Side chain edits in a minibinder against a restriction endonuclease subunit

The target was type I restriction endonuclease subunit S from Pseudomonadota.

Target sequence: MSKIEELVAKLCPNGVNFTRVGDIASVGTGSKDRKDAVLDGAYPFYVRSKEVLRINSYEFDEEAIVIPGEGGIGEIFHFVSGKYALHQRAYRISFKHKQLDSKFAYYCFSVSFKKFILSKAVSATVTSIRKPMITDFYIPVPPLKVQREIVKVLDTFIHLEIELQAELEARRRQYQYYRDALLSFDESTAQASKQASKQASKQASKYMVGDRR

Starting binder: SKEEKIDALFEKYKKEAKRAAKKAAAEGDSIEDIKEASLKSKPFNADAFTAIIMLFILEFVRILRR

Computed backbone of the complex, before any changes:
């Protein structure tokens, strides 16, 4: 029996209500455009893509979930904390509910929001999001101990995946080292150095929810 | 290895998902009823919610490893 099952049995004998996001969160867009970005700017600047830009002014100082209003619908989710700026066609969802952990809500969106949008769509695809699509999403609000244990389990999987990718990269480099030693008679060593930079970039992008690789 | 740890944890939650779903079904709650209730803010029993959360963890792991 996992700790989650144990806590649910103890603290949720009558189950758990799902709550409408619009009833417990502030939902809105930013005011910035991509051209406002500044190389080496003081603050993160969230736009409609996975890339996080920089800027010298901030609009919000909070914990929030950031999603694009166009492009990457249901695939891109940022968890943000602190001072940041936001694109005029990206949404922020910030919870002001004492019984809801923002990281737990982030995971609820990351896993379930795409399926919800598609279940409500008239067509098979959704290319843009309007505010009601966000505010009409429902998430469970179990006791905080349950939320925190779920977050802990999900964070454990993230941590293990990061460590696994580091192990695979180390083994790939070891393999390339021995392969390069064998191929040094054949003068084929130049090929190995090009592959190492590609793998490092790939691993850095993997831990955003909604990675389309 | 880390891959073996990930697989073991995934199989643990997969077994718990199956057990919780069977308990919820015996209490009259189908998986379809559980999924529908999550869209409409309906109360669940503990076994139904456990099934939802275990399925949620499995889906998260699939997304993470994709």
């Amino acid at each position: 029996m996992s700790k989650i099952e144990e806590l649910v049995a103890k603290l949720c004998p009558n189950g758990v209500n799902f709550t409408r996001v619009g009833d417990i969160a502030s939902v809105g867009t930013g005011s910035k455009d991509r051209k406002d970005a500044v190389l080496d700017g003081a603050y993160p600047f969230y736009v409609r893509s996975k890339e996080v830009l920089r800027i010298n002014s901030y609009e919000f100082d909070e914990e929030a979930i950031v999603i694009p209003g166009e492009g990457g619908i249901g695939e891109i989710f940022h968890f943000v904390s602190g001072k940041y700026a936001l694109h005029q066609r990206a949404y922020r969802i910030s919870f002001k509910h004492k019984q809801l952990d923002s990281k737990f809500a982030y995971y609820c969106f990351s896993v379930s929001f795409k399926k919800f949008i598609l279940s409500k769509a008239v067509s098979a695809t959704v290319t843009s999001i309007r505010k009601p699509m966000i505010t009409d999403f429902y998430i469970p609000v179990p006791p905080l101990k349950v939320q925190r244990e779920i977050v802990k389990v999900l964070d454990t999987f993230i941590h293990l995946e990061i460590e696994l990718q580091a192990e695979l990269e180390a083994r790939r480099r070891q393999y390339q080292y021995y392969r390069d030693a064998l191929l040094s008679f054949d003068e084929s060593t130049a090929q190995a150095s090009k592959q190492a930079s590609k793998q490092a970039s790939k691993q850095a992008s993997k831990y955003m929810v909604g990675d389309r690789r | 290895s880390k891959e073996e740890k990930i697989d073991a944890l995934f199989e643990k939650y997969k077994k718990e998902a199956k057990r919780a779903a069977k308990k919820a079904a015996a209490e009259g709650d189908s998986i379809e009823d559980i999924k529908e209730a999550s869209l409409k803010s309906k109360p669940f029993n503990a076994d139904a919610f456990t099934a939802i959360i275990m399925l949620f963890i499995l889906e998260f792991v699939r997304i993470l490893r994709r």

All structures and binding effects here were computed, so experiments might show something different.

Trial 1 combined K2->L and F49->L. Binder K2 formed a salt bridge with target E163, while F49, in helix 3, lay against target V8, V16, P140 and P142. Predicted affinity decreased sharply. No reliable binding arrangement emerged, and either the lost charge or the lost ring could have been responsible.

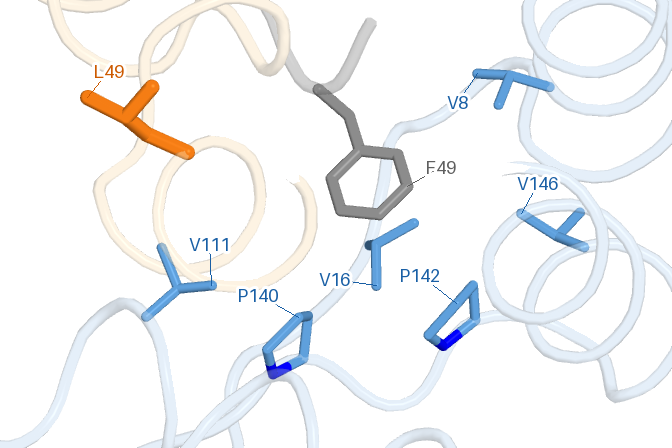
F49->L overlaid on the earlier pose, with the old side chain gray, the new one orange, and target V8, V16, P140 and P142 blue. These views use one predicted model apiece and draw its polar contacts as dashes; the text follows the consensus of the predictions, so the two can differ.

Trial 2 paired F49->L with I6->L in helix 1, where the isoleucine touched target F157, L160 and L164. Again predicted affinity fell steeply, and the pose was uncertain. The shared edit suggested that leucine filled the phenylalanine's hydrophobic site poorly, although it was never tested alone.

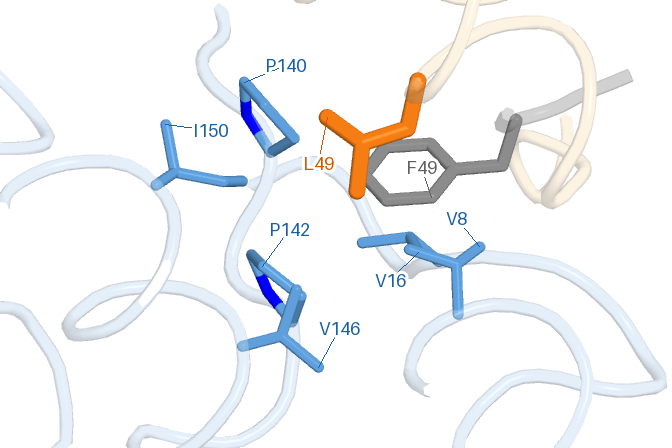
F49->L among target V8, V16, P140 and P142.

Trial 3 made N45->Y at a binder loop position that grazed target N14 and G15. The result was a large decrease in predicted affinity. The binder could not be placed reliably, and the asparagine's faint contacts offered no explanation.

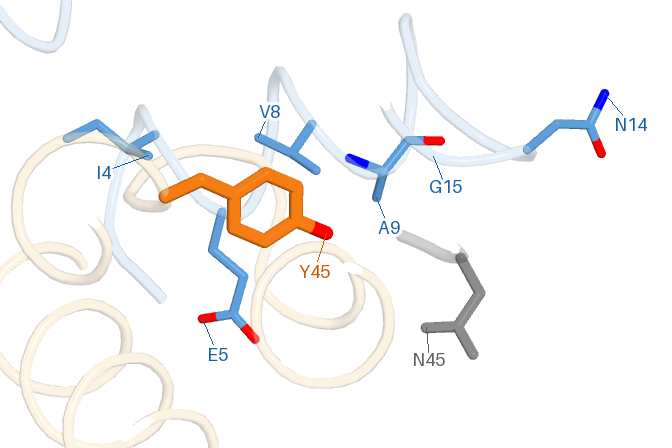
N45->Y overlaid on the earlier pose, near target V8, N14 and G15.

Trial 4 tested Y13->M in helix 1, where the tyrosine rested on target V153 and F157. Predicted affinity decreased greatly. Methionine reached only F157, and binder K5, I6 and E16 each lost a contact, so the broad ring probably helped seat the whole helix.

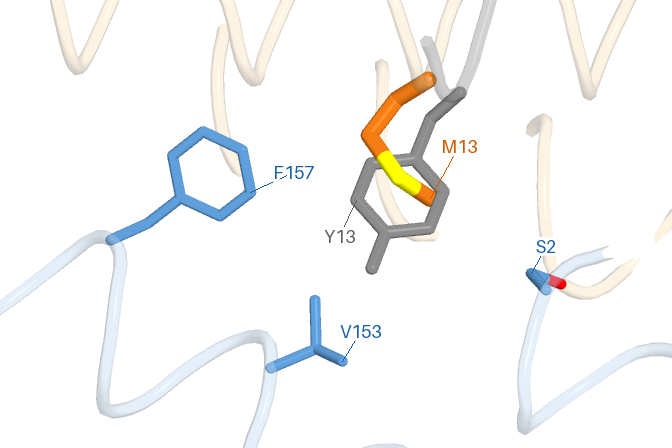
Y13->M beside target S2, V153 and F157.

Trial 5 introduced F56->Q in helix 3, replacing a ring that met target Y107, C108 and V111. Predicted affinity dropped far below that of the current lead. No dependable pose remained, but a polar amide was plausibly a poor match for this hydrophobic patch.

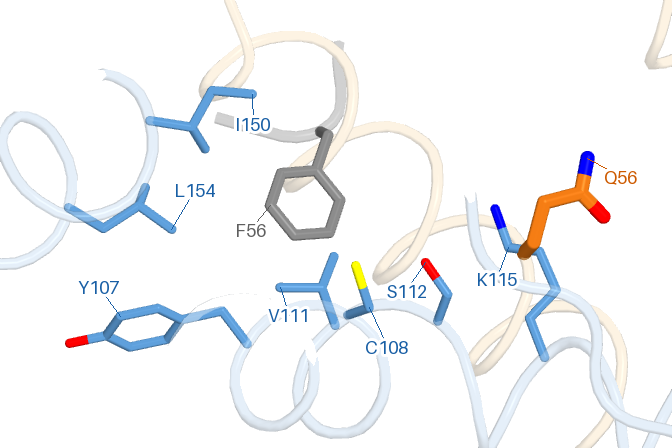
F56->Q overlaid on the earlier pose, near target Y107, C108 and V111.

Trial 6 joined K42->E and I57->L. Binder loop residue K42 brushed target V16, N17 and F18, and I57, in helix 3, pressed against target V153 and L154. A steep decrease in predicted affinity followed, with the pose unresolved. The charge reversal could not be separated from the altered branching.

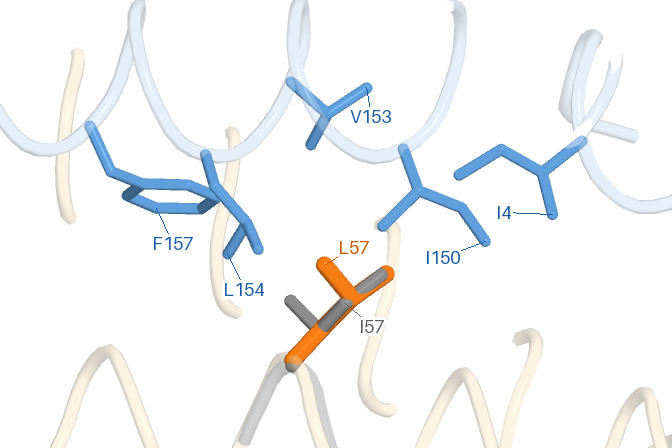
I57->L near target I150, V153 and L154.

Trial 7 applied K35->E and S41->G to the starting binder, still the current lead. K35, in helix 2, had no stable partner, while loop residue S41 hydrogen-bonded to the backbone of target F18 and touched Y138. Predicted affinity increased greatly, and this variant became the current lead. E35 lightly contacted target K115, G41 only skimmed its old partners, and binder P43 settled against target N17. An acid may have suited the nearby lysine, or glycine may have relaxed the loop; neither edit was isolated.

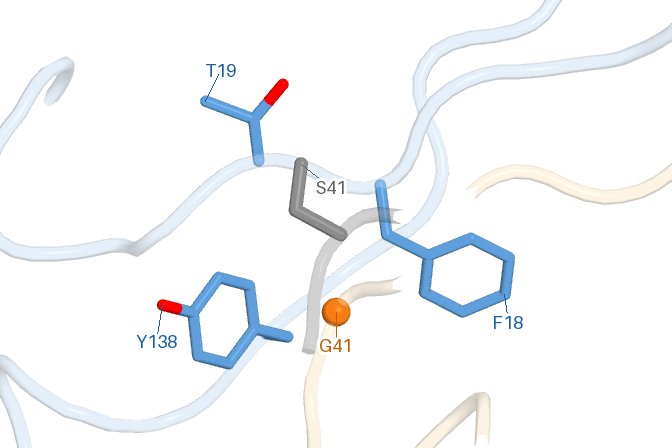
S41->G beside target F18, T19 and Y138.

Trial 8 combined E3->L and F60->L. Binder E3 touched target L164, and F60, in helix 3, sat among target Y107, V111, L154 and I158. Predicted affinity decreased sharply. L3 kept its contact, but L60 no longer reached I158, and binder I6 lost target F157. Leucine may have underfilled the site, though the edit at position 3 could also have contributed.

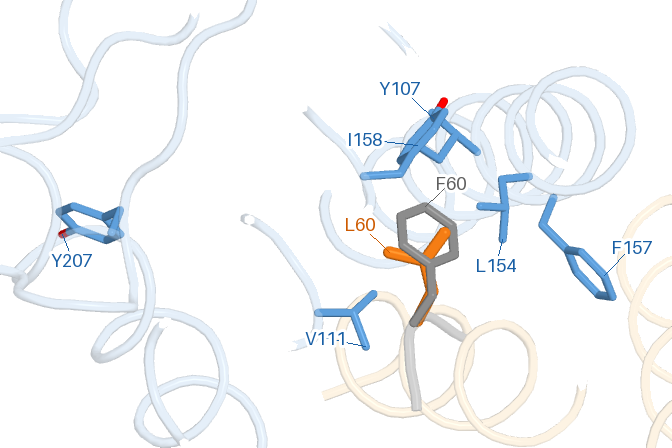
F60->L among target Y107, V111, L154 and I158.

Trial 9 made Y13->I and R19->H in helix 1. Y13 lay on target V153 and F157, and R19 formed a salt bridge with target E5. Predicted affinity decreased. I13 held no lasting contact, and binder E16 lost its hydrogen bonds to target S2, again suggesting that the ring positioned the helix. Target E5 gained a hydrogen bond from H19 and a salt bridge from binder K23, perhaps cushioning the loss.

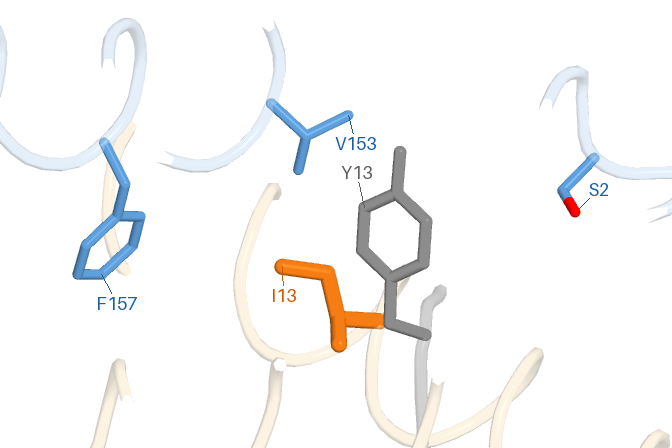
Y13->I beside target S2, V153 and F157.

Trial 10 tested F60->K, replacing the ring that met target Y107, V111, L154 and I158. This edit lowered predicted affinity. Lysine kept all those partners except I158 and hydrogen-bonded to target S110, while binder L64 and R65 lost target E161. Like leucine, its aliphatic chain seemed only a partial substitute for the ring.

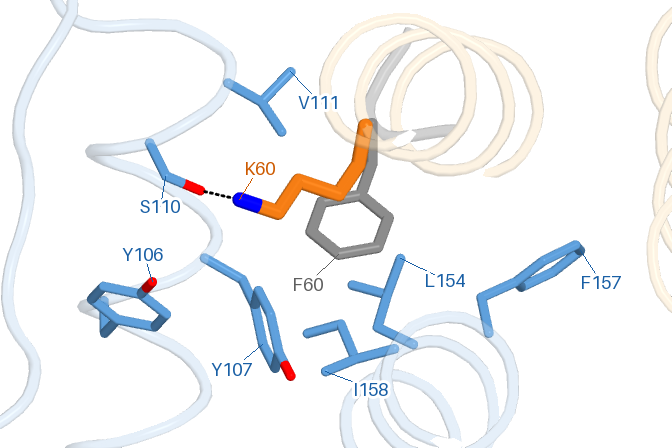
F60->K among target Y107, S110, V111, L154 and I158.

Trial 11 placed A46->R at the start of helix 3, where alanine made glancing contact with target V8, C12, P13 and G15. Predicted affinity was essentially unchanged, and the edit was not kept. Arginine lay along target V8 and A9, but binder T50 lost target E5, possibly an even trade.

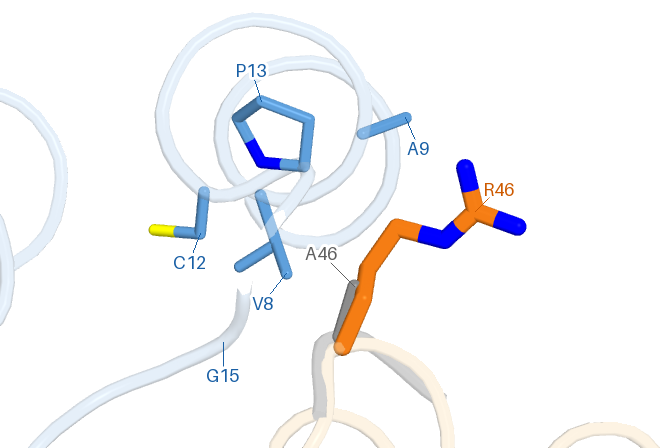
A46->R near target V8, A9, C12 and P13.

Trial 12 made R66->K at the binder's C terminus, which formed a salt bridge with target E75. Predicted affinity held about level, and the current lead stood. Lysine preserved the bridge, so either positive side chain apparently served.

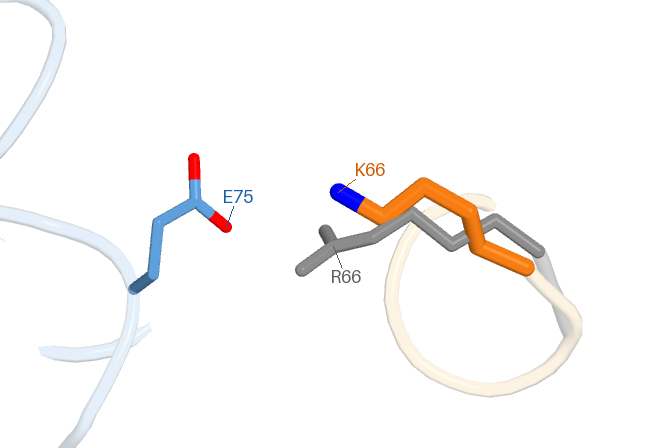
R66->K beside target E75.

Trial 13 combined R65->Y and R66->Y, replacing arginines paired with target E161 and E75, respectively. There was a decrease in predicted affinity. Y65 touched target E161 and R212, with a backbone hydrogen bond to the latter, while Y66 only grazed R212. These contacts probably could not repay the lost salt bridges.

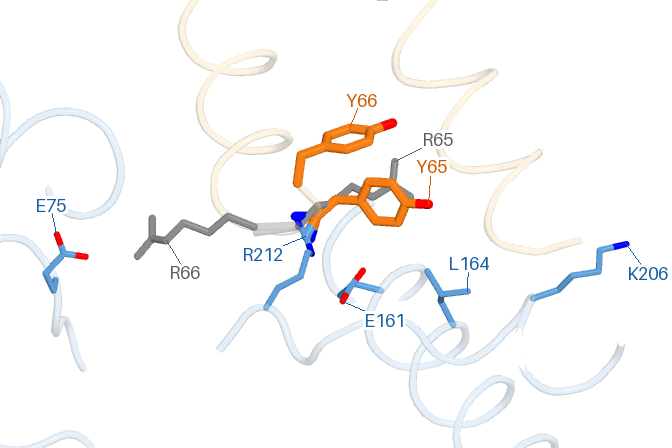
R65->Y and R66->Y near target E75, E161 and R212.

Trial 14 introduced I52->Y in helix 3, at a position with no consistent target contact in the current lead. Predicted affinity increased, and the edit was carried forward. Tyrosine only brushed target S112 and P140, while binder I6, P43 and F56 each lost a contact, so the contacts did not explain the gain.

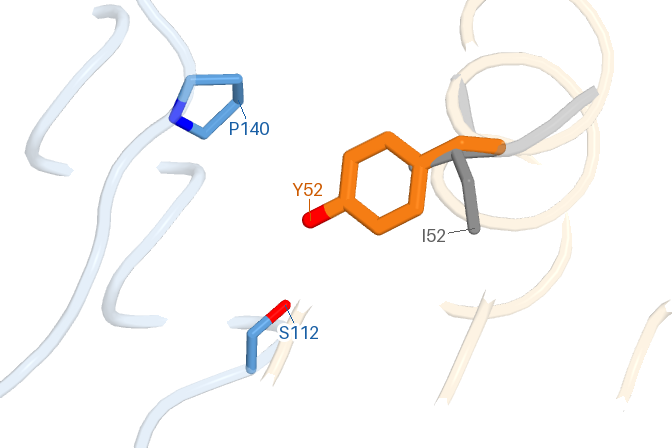
I52->Y near target S112 and P140.

Trial 15 paired E16->Y with I63->Y. Binder E16 hydrogen-bonded to target S2 but sat near the like charge of E5, and binder I63 skimmed target S110 and V111. Predicted affinity stayed about the same, and neither edit was kept. Y16 rested on target M1 and S2, Y63 found no stable partner, and target K115 switched its salt bridge from binder E35 to E59. Relief of repulsion may have offset the lost hydrogen bonds.

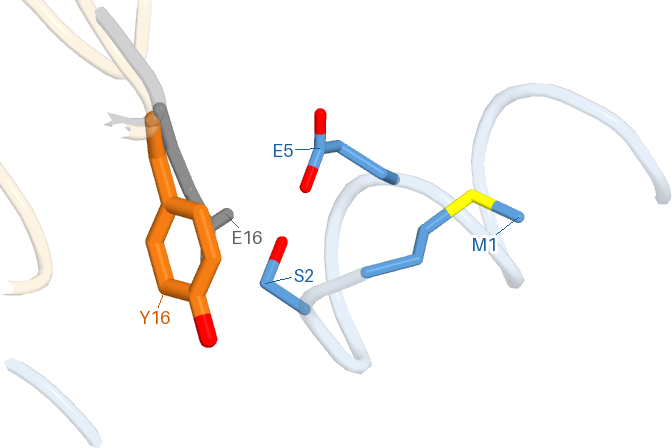
E16->Y beside target M1, S2 and E5.

The best design overall carried K35->E, S41->G and I52->Y, with predicted affinity far above that of the start.

Final binder: SKEEKIDALFEKYKKEAKRAAKKAAAEGDSIEDIEEASLKGKPFNADAFTAYIMLFILEFVRILRR

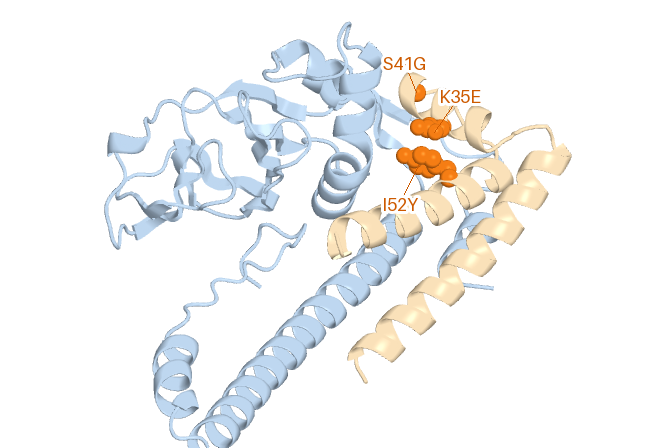
The final complex, with the target pale blue, the binder pale orange, and side chains that differ from the start as orange spheres.

The predictions favored a broad hydrophobic face on binder helix 3: F49 against target V8, V16, P140 and P142, F56 against Y107, C108 and V111, and F60 reaching L154 and I158. Binder Y13 and I57 extended this face over target V153 and its neighbors. Variants that replaced any of those rings with aliphatic or polar side chains fared worse, although F49 and I57 were changed only alongside other edits.

Around that core, the predictions favored complementary charges, with binder R65 facing target E161 and arginine or lysine at 66 facing target E75. They also favored binder E35, near target K115, together with G41, and tyrosine at 52. Binder positions 16, 46 and 63 tolerated the edits tried, whereas tyrosine at 45, or in place of both terminal arginines, was a change to avoid.